The target is a collagen-like protein from Methylobacterium.

Target sequence: PRGDAGLTGATGQRGATGDRGERGEPGPVGPALDGLMRQDVLCRRDEILIGAYCQGYAVLPSVTITDGIATVGCMDLQSKPAKNARPVATCLKKP

Starting antibody Fv, with heavy (HC) and light (LC) chains each numbered sequentially: VH: EVQLVQSGAEVKKPGASVKVSCKASGYTFTSHFMYWVRQAPGQGLEWIGEILPSLWASNFNEKFKSRATLTVDTSTSTAYLELSSLRSEDTAVYYCARLGKNYYWGQGTLVTVSS VL: DIQMTQSPSSLSASVGDRVTITCKASQNVKNYLAWFQQKPGKAPKGLIRSASSLQSGVPSRFSGSGSGTDFTLTISSLQPEDFATYYCQQYVARELTFGQGTKVEIK

Structure prediction before any mutation:
Amino acid sequence: PRGDAGLTGATGQRGATGDRGERGEPGPVGPALDGLMRQDVLCRRDEILIGAYCQGYAVLPSVTITDGIATVGCMDLQSKPAKNARPVATCLKKP
Amino acid sequence: EVQLVQSGAEVKKPGASVKVSCKASGYTFTSHFMYWVRQAPGQGLEWIGEILPSLWASNFNEKFKSRATLTVDTSTSTAYLELSSLRSEDTAVYYCARLGKNYYWGQGTLVTVSS
Amino acid sequence: DIQMTQSPSSLSASVGDRVTITCKASQNVKNYLAWFQQKPGKAPKGLIRSASSLQSGVPSRFSGSGSGTDFTLTISSLQPEDFATYYCQQYVARELTFGQGTKVEIK
Repeated sequence: PRGDAGLTGATGQRGATGDRGERGEPGPVGPALDGLMRQDVLCRRDEILIGAYCQGYAVLPSVTITDGIATVGCMDLQSKPAKNARPVATCLKKP
Repeated sequence: EVQLVQSGAEVKKPGASVKVSCKASGYTFTSHFMYWVRQAPGQGLEWIGEILPSLWASNFNEKFKSRATLTVDTSTSTAYLELSSLRSEDTAVYYCARLGKNYYWGQGTLVTVSS
Repeated sequence: DIQMTQSPSSLSASVGDRVTITCKASQNVKNYLAWFQQKPGKAPKGLIRSASSLQSGVPSRFSGSGSGTDFTLTISSLQPEDFATYYCQQYVARELTFGQGTKVEIK
């Protein structure tokens, strides 16, 4: 739900669960994903946008796909770049 | 018909700044990236950066990131490249371009940096 | 950065000749590869996008092929107006890069 709502008001993280226990460490999944995700202001043509948010200022991100490039912006109510907001696109590399 | 018309030639001293304009017509200015590319005399093409006017989102060649600024004026459909702290090796023809499904280039702007 | 290396750096050919220019990428660029033509004193002109798709108004004697890291521009029957410098360019990566150019001279 976080990606849809942006950063504003979205602190849906429940309190850190204590110790429940720890179950055993999950199996190795990371290698398949570690090299496939990156963050930037836009995604390359061989990537898929899977997340968008604004850092540093509480505005909703704007997203557009132009010429195969997904781009994230942080715009104020006047459709101008919001000051002190840094757009972030989370990009997943296509196979 | 798409047209990109650039500002005229500039002569600058080292350390100065230059601002090149590129006026676009014949398409929806805010819907396409505008690219900036330069070419030093006798040399190949070098990408400087790009901007998407609808989001004012800029992406830069790392070589230029600290000295280049890309801006737009959507009311006049004009893109601007500003390059600061000029050096003699910045002498080049500077082009704006729309590099998408179809390719359109401005006529180029010669910037000469000399003492 | 993805480096693009063209060969040859220059060539001379006669009208009617078949000319082949190669472009090698330092990393896989899939089919995100364009070719440009530039005549002296003029802005570049797009010839091919997506490795093999001709741009509008480009004569059919121009063709492109390849994928991944190895690409070729072919001019099947060289014409006097084809003397120019040709550049390949990858547009898959965040930072766009061009080949160093291949100058084609007509005898």

All structures and changes in binding described here are computed predictions, not measurements.

The first variant makes two HC replacements, W to Y at position 56 in CDR-H2 and G to H at position 100 in CDR-H3. W56 packs against target P81, while G100 only grazes target D67. The pair is predicted to be advantageous and becomes the parent. Y56 keeps the proline contact, H100 rests against D67, and HC H32 and the HC F33 backbone gain hydrogen bonds to that aspartate. Fuller engagement of D67 may help, though neither replacement is tested alone.

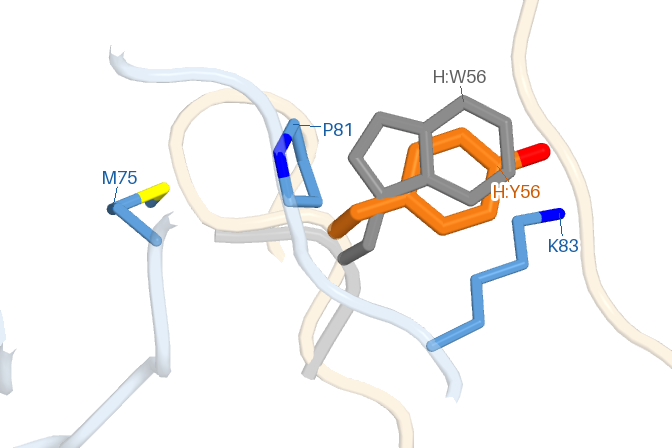
HC W to Y at position 56 near target M75, P81 and K83, with the old side chain gray, the new one orange and target residues blue. Dashes in these pictures mark polar contacts in a single prediction; only those that persist from model to model count as bonds in the text.

The next variant changes HC S to D at position 31 and HC L to R at position 55. S31 lies at the fringe of target T66 and D67, and L55 covers the target strand residues T64, T71, G73 and M75. It ranks worse and is set aside. R55 hydrogen-bonds to target S62 but gives up T71 and M75, while D31 remains peripheral. A charged side chain may cover this uncharged surface poorly, and an acid near D67 could add to the cost.

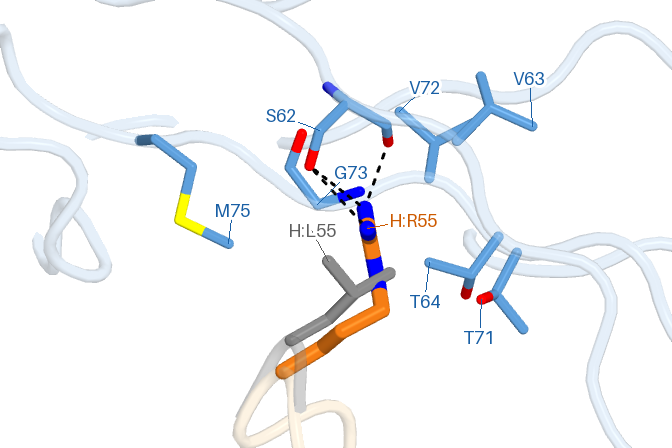
HC L to R at position 55, with target S62, T64, T71 and M75.

HC L to F at position 55, on the same strand surface, is then paired with HC L to I at position 99, where the leucine scarcely reaches target R45. The replacements are predicted to be tolerated, and the parent stays. F55 retains the leucine's contacts and extends to target S62, V63 and V72, while I99 stays marginal. The surface appears to accept a larger hydrophobic group without rewarding it.

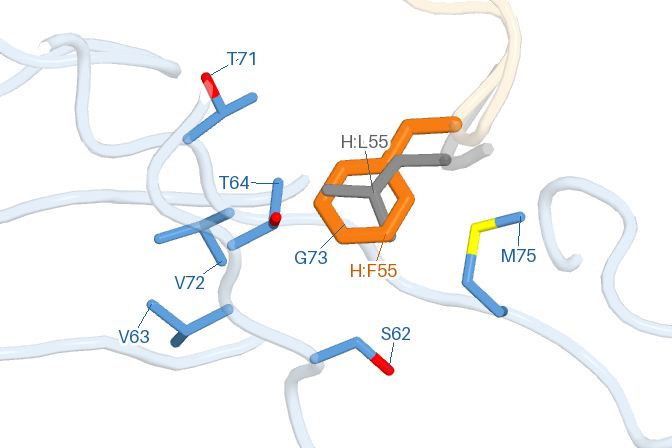
HC L to F at position 55, with target S62, V63, T64, V72 and M75.

In CDR-L3, LC Y to L at position 91 accompanies LC V to A at position 92. Y91 packs against target R45, V92 against target R44 and D46, and both hydrogen-bond to R45 through their backbones. Predicted binding is essentially unchanged, so neither is kept. L91 preserves the tyrosine's interactions, while A92 loses its packing and bonds to the D46 backbone instead. HC H100 also takes over hydrogen bonding to target D67 from HC H32 and F33. Main-chain bonding may explain this loop's tolerance of smaller side chains.

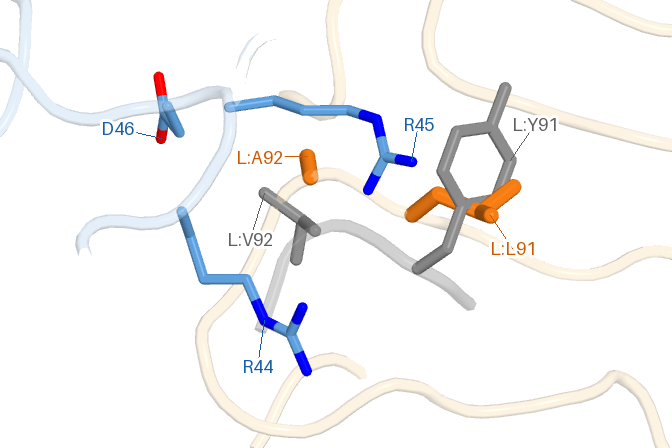
LC Y to L at position 91 and V to A at position 92, with target R44, R45 and D46.

Two acids come next, HC H to E at position 100 and LC K to E at position 30. H100 lies against target D67, and K30 forms a salt bridge with target D46. The variant ranks level with the parent, which is retained. Each glutamate now sits near a like charge, and the HC H32 and F33 bonds to D67 disappear. A salt bridge gained between LC R49 and D67 may compensate.

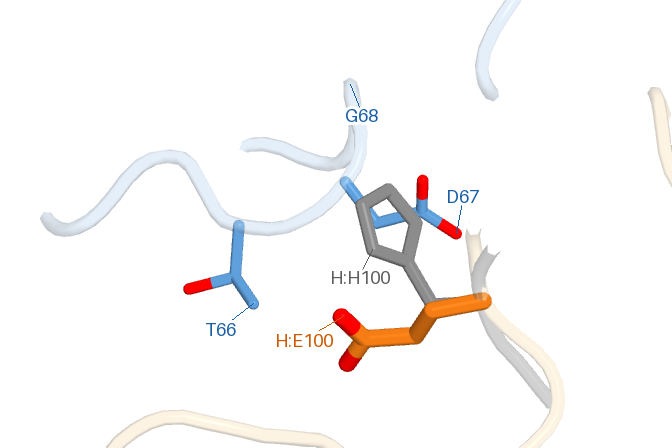
HC H to E at position 100, with target T66, D67 and G68.

LC K to T at position 30 alters the partner of target D46 again, together with LC A to S at position 93, where the alanine brushes target R44. This combination is predicted to be tolerated but is not adopted. T30 and S93 make only glancing contact, and the LC N28 backbone gains a hydrogen bond to R44. The lysine's salt bridge seems dispensable, as exposed ion pairs often are.

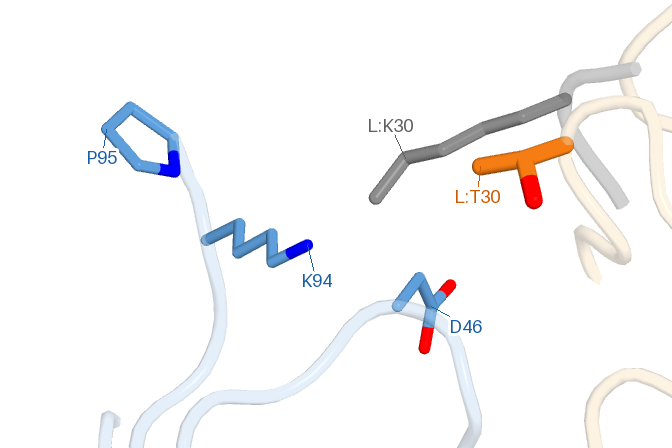
LC K to T at position 30, with target D46, K94 and P95.

Another variant introduces LC V to L at position 92 and LC L to Y at position 96. V92 contacts the target loop from R44 to D46, whereas L96 has no stable partner. Together they are predicted to strengthen binding, and both pass into the new parent. L92 packs against D46, Y96 just reaches target R45 and I69, and LC A93 settles against R44. CDR-L3 may fit the loop more closely, although such light contacts explain the gain only in part.

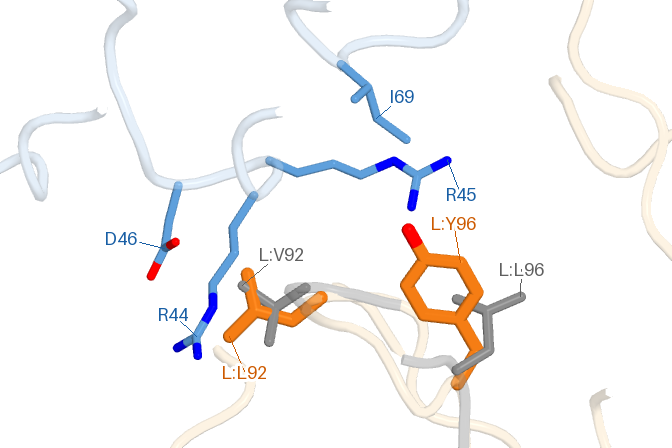
LC V to L at position 92 and L to Y at position 96, with target R44, R45, D46 and I69.

HC H to G at position 100 then restores the starting residue, alongside LC A to G at position 93. The histidine packs against target D67 and the alanine against target R44. The variant ranks better and becomes the parent. Both glycines barely meet the target, and HC H32 and F33 lose their bonds to D67. However, HC Y56 gains packing against target M75 and a hydrogen bond to target K80, while LC R49 lies near the like charge of target R45. Removing side chains may let the antibody settle differently, and the extra D67 contacts appear unnecessary.

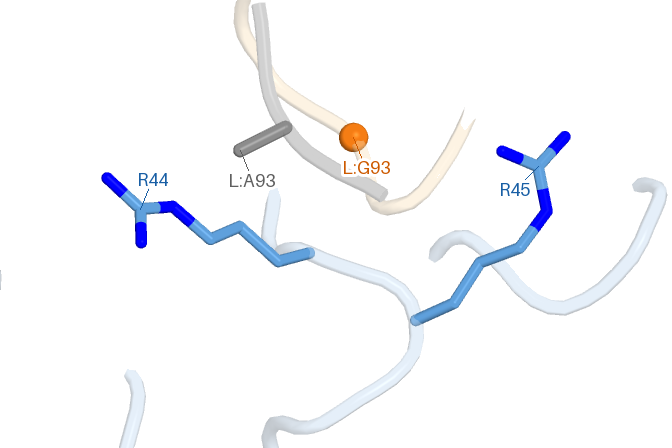
LC A to G at position 93, with target R44 and R45.

Lysine is introduced in both chains, through HC Y to K at position 56 and LC G to K at position 93. Y56 engages target M75, K80 and P81, while G93 skims target R44 and R45. The result is predicted to bind worse and is discarded. Of the tyrosine's partners, K56 keeps only P81, and K93 presses against the positive R44. LC Y96 also loses a hydrogen bond that it makes to R45 in the parent. Lost aromatic packing and charge repulsion probably outweigh a regained salt bridge between LC K30 and target D46.

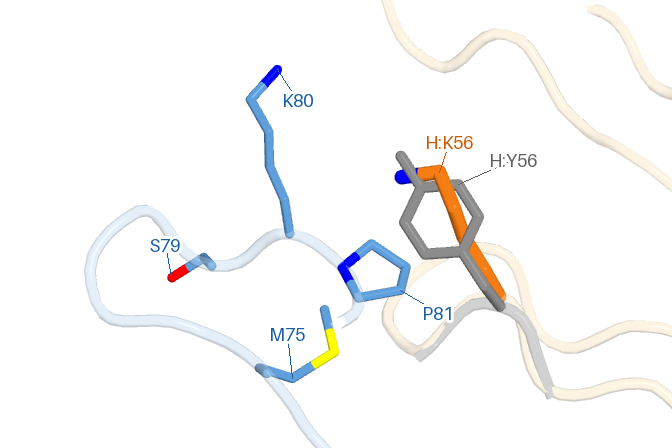
HC Y to K at position 56, with target M75, S79, K80 and P81.

The following variant carries HC M to I at position 34 and HC N to D at position 102, where neither original residue has a lasting target contact. The prediction shows no appreciable change, and the parent stands. The new residues also stay clear of the target, which presumably accounts for the neutral result.

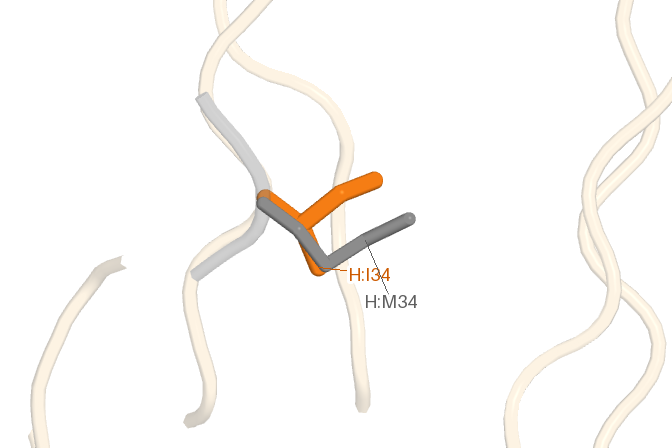
HC M to I at position 34, with no target residue close enough to be drawn.

HC F to H at position 33 is combined with LC Y to L at position 96. F33, in CDR-H1, packs against target L42, T66 and I69, and Y96 hydrogen-bonds to target R45. The pair is predicted to be damaging and is not carried forward. H33 loses L42 and only skirts T66, I69 and T71, L96 makes no persistent contact, and HC Y56 loses its bond to target K80. A smaller, more polar ring probably suits this largely hydrophobic patch less well, though the missing hydrogen bonds may matter too.

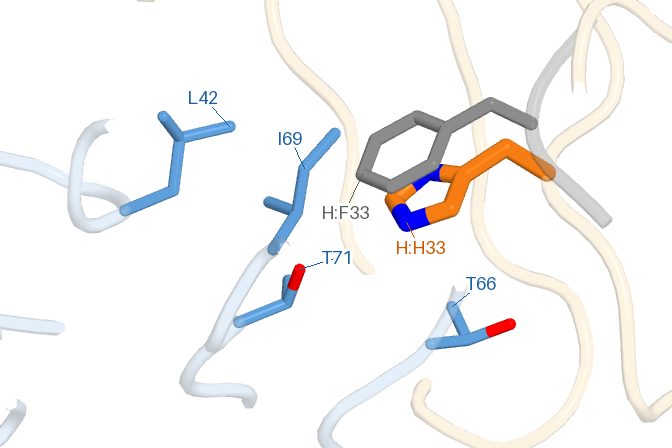
HC F to H at position 33, with target L42, T66, I69 and T71.

The next replacements are HC L to I at position 55 and LC Y to S at position 96. L55 spans target T64, T71, V72, G73 and M75, while Y96 supplies the bond to target R45. This variant ranks far worse, leaving the parent in place. I55 no longer reaches T64, S96 loses touch with the target, and HC Y56 lets go of target M75 and K80. Branching close to the backbone may disturb the seating of CDR-H2, and serine is probably too short to substitute for tyrosine.

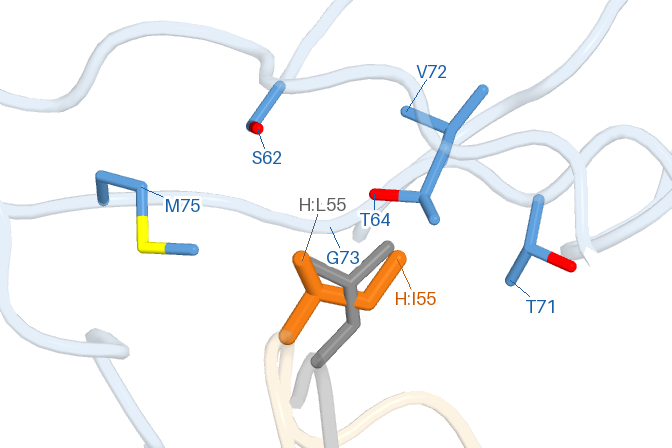
HC L to I at position 55, with target T64, T71, V72, G73 and M75.

HC F to S at position 33 is tried with LC K to M at position 30. F33 covers target L42, T66 and I69, and K30 leans on target D46. Binding is predicted to weaken sharply, and both are dropped. S33 has no stable contact and M30 barely meets D46. Nearby, HC L52 loses T66, and HC L55 and Y56 lose target M75. Since earlier variants tolerate other residues at LC position 30, removal of the phenyl ring is the likelier cause.

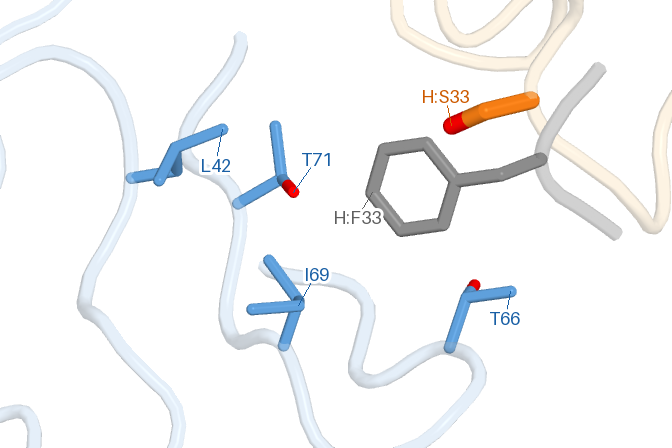
HC F to S at position 33, with target L42, T66, I69 and T71.

Adjacent HC residues then change together, L to T at position 55 and Y to M at position 56. Between them, the originals cover the target strands around T71 and M75 and the loop at K80 and P81. The variant is predicted to bind much worse and is not retained. T55 only grazes T71, V72 and G73, and M56 has no steady partner. New packing of HC A57 against T71 seems a poor exchange for the lost hydrophobic and aromatic surface.

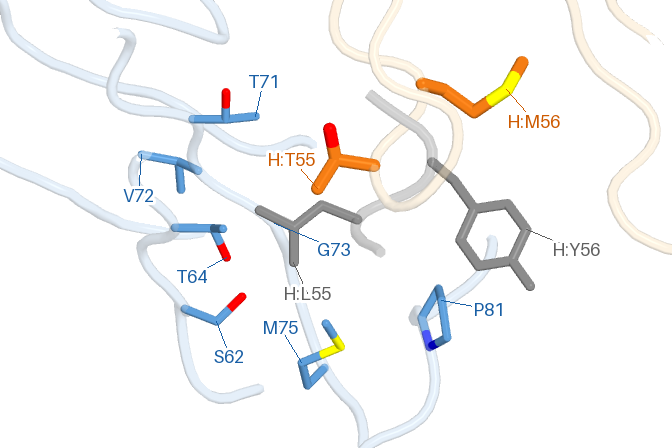
HC L to T at position 55 and Y to M at position 56, with target T71, G73, M75 and P81.

In the LC, Y to F at position 32 joins G to D at position 93. Y32 packs against target R45, and G93 lightly touches target R44 and R45. The pair ranks worse, so the parent is unchanged. F32 keeps the packing, and D93 merely brushes R44 without forming a salt bridge. The contacts offer little explanation, though the tyrosine hydroxyl or the glycine's flexibility may be missed.

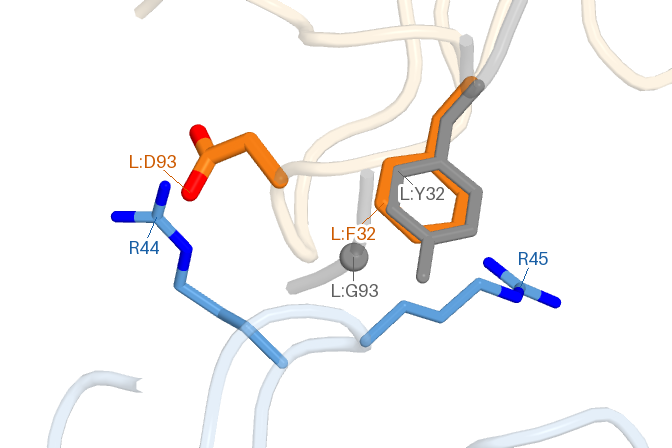
LC Y to F at position 32 and G to D at position 93, with target R44 and R45.

HC Y to Q at position 56 is paired with LC R to Y at framework position 49. Y56 contacts target M75, K80 and P81, while R49 forms a salt bridge with target D67 despite lying near target R45. The combination is predicted to be strongly damaging and is set aside. Q56 holds only P81, Y49 makes no sustained contact, and HC L55 loses M75, although HC H32 regains its bond to D67. Loss of either the ring or the salt bridge could be responsible.

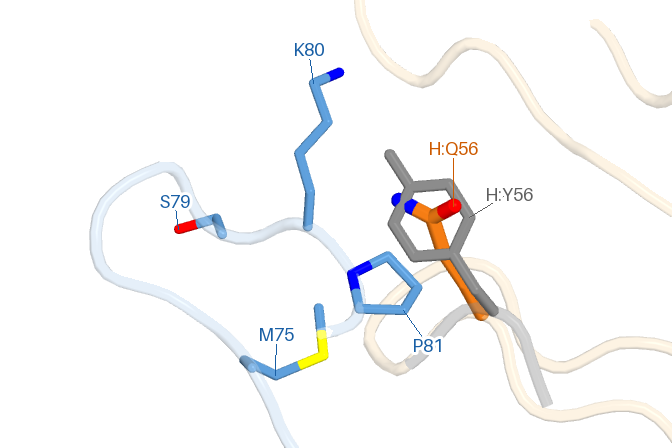
HC Y to Q at position 56, with target M75, S79, K80 and P81.

A further variant has HC Y to L at position 56 and LC L to F at position 92. Y56 sits against target M75, K80 and P81, and L92 packs against target D46 while bonding to the target R45 backbone. It ranks far worse and does not displace the parent. L56 loses stable contact, HC L55 releases target V72, and F92 packs against R45 and D46 without the backbone bond. Hydrophobicity alone appears insufficient at position 56, although the bulkier F92 may share the cost.

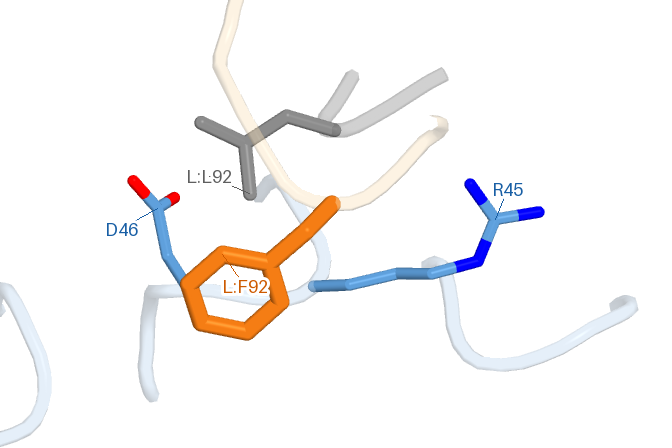
LC L to F at position 92, with target R45 and D46.

The best design overall is therefore the parent established by the two glycine replacements. It differs from the start by HC W to Y at position 56 and by LC V to L at position 92, A to G at position 93 and L to Y at position 96. It ranks far better than the starting antibody, with moderate confidence in its predicted interface.

Final sequence: VH: EVQLVQSGAEVKKPGASVKVSCKASGYTFTSHFMYWVRQAPGQGLEWIGEILPSLYASNFNEKFKSRATLTVDTSTSTAYLELSSLRSEDTAVYYCARLGKNYYWGQGTLVTVSS VL: DIQMTQSPSSLSASVGDRVTITCKASQNVKNYLAWFQQKPGKAPKGLIRSASSLQSGVPSRFSGSGSGTDFTLTISSLQPEDFATYYCQQYLGREYTFGQGTKVEIK

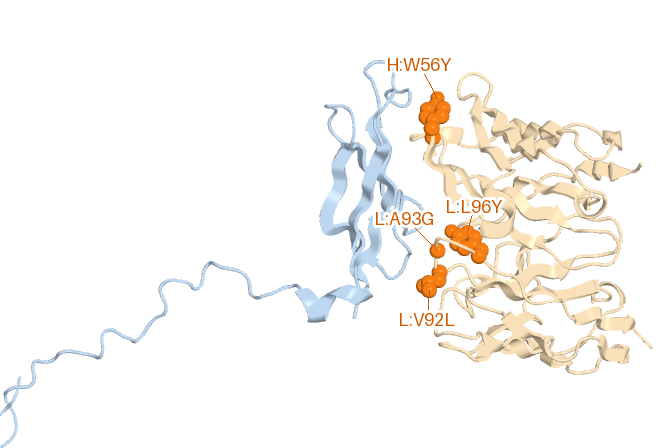
The whole final complex, with the target pale blue, the binder pale orange and side chains that differ from the start as orange spheres.

Against this target, the predictions favor hydrophobic and aromatic coverage by the HC: phenylalanine at position 33 against target L42, T66 and I69, leucine at 52 beside T66 and T71, leucine or phenylalanine at 55 across the strands, and tyrosine at 56 against M75, K80 and P81. From the LC, they favor a close fit to the target loop from R44 to D46, with tyrosines at 32 and 96, backbone hydrogen bonds from 91 and 92, and glycine at 93. LC R49 and R94 provide modelled salt bridges to target D67 and D40, whereas the charge at LC position 30 seems to matter little.

Because every variant carries two replacements, these preferences remain inferences. The predictions argue against small or polar residues at HC 33, charged or beta-branched residues at HC 55, nonaromatic residues at HC 56, charges at LC 93 and shorter side chains at LC 96.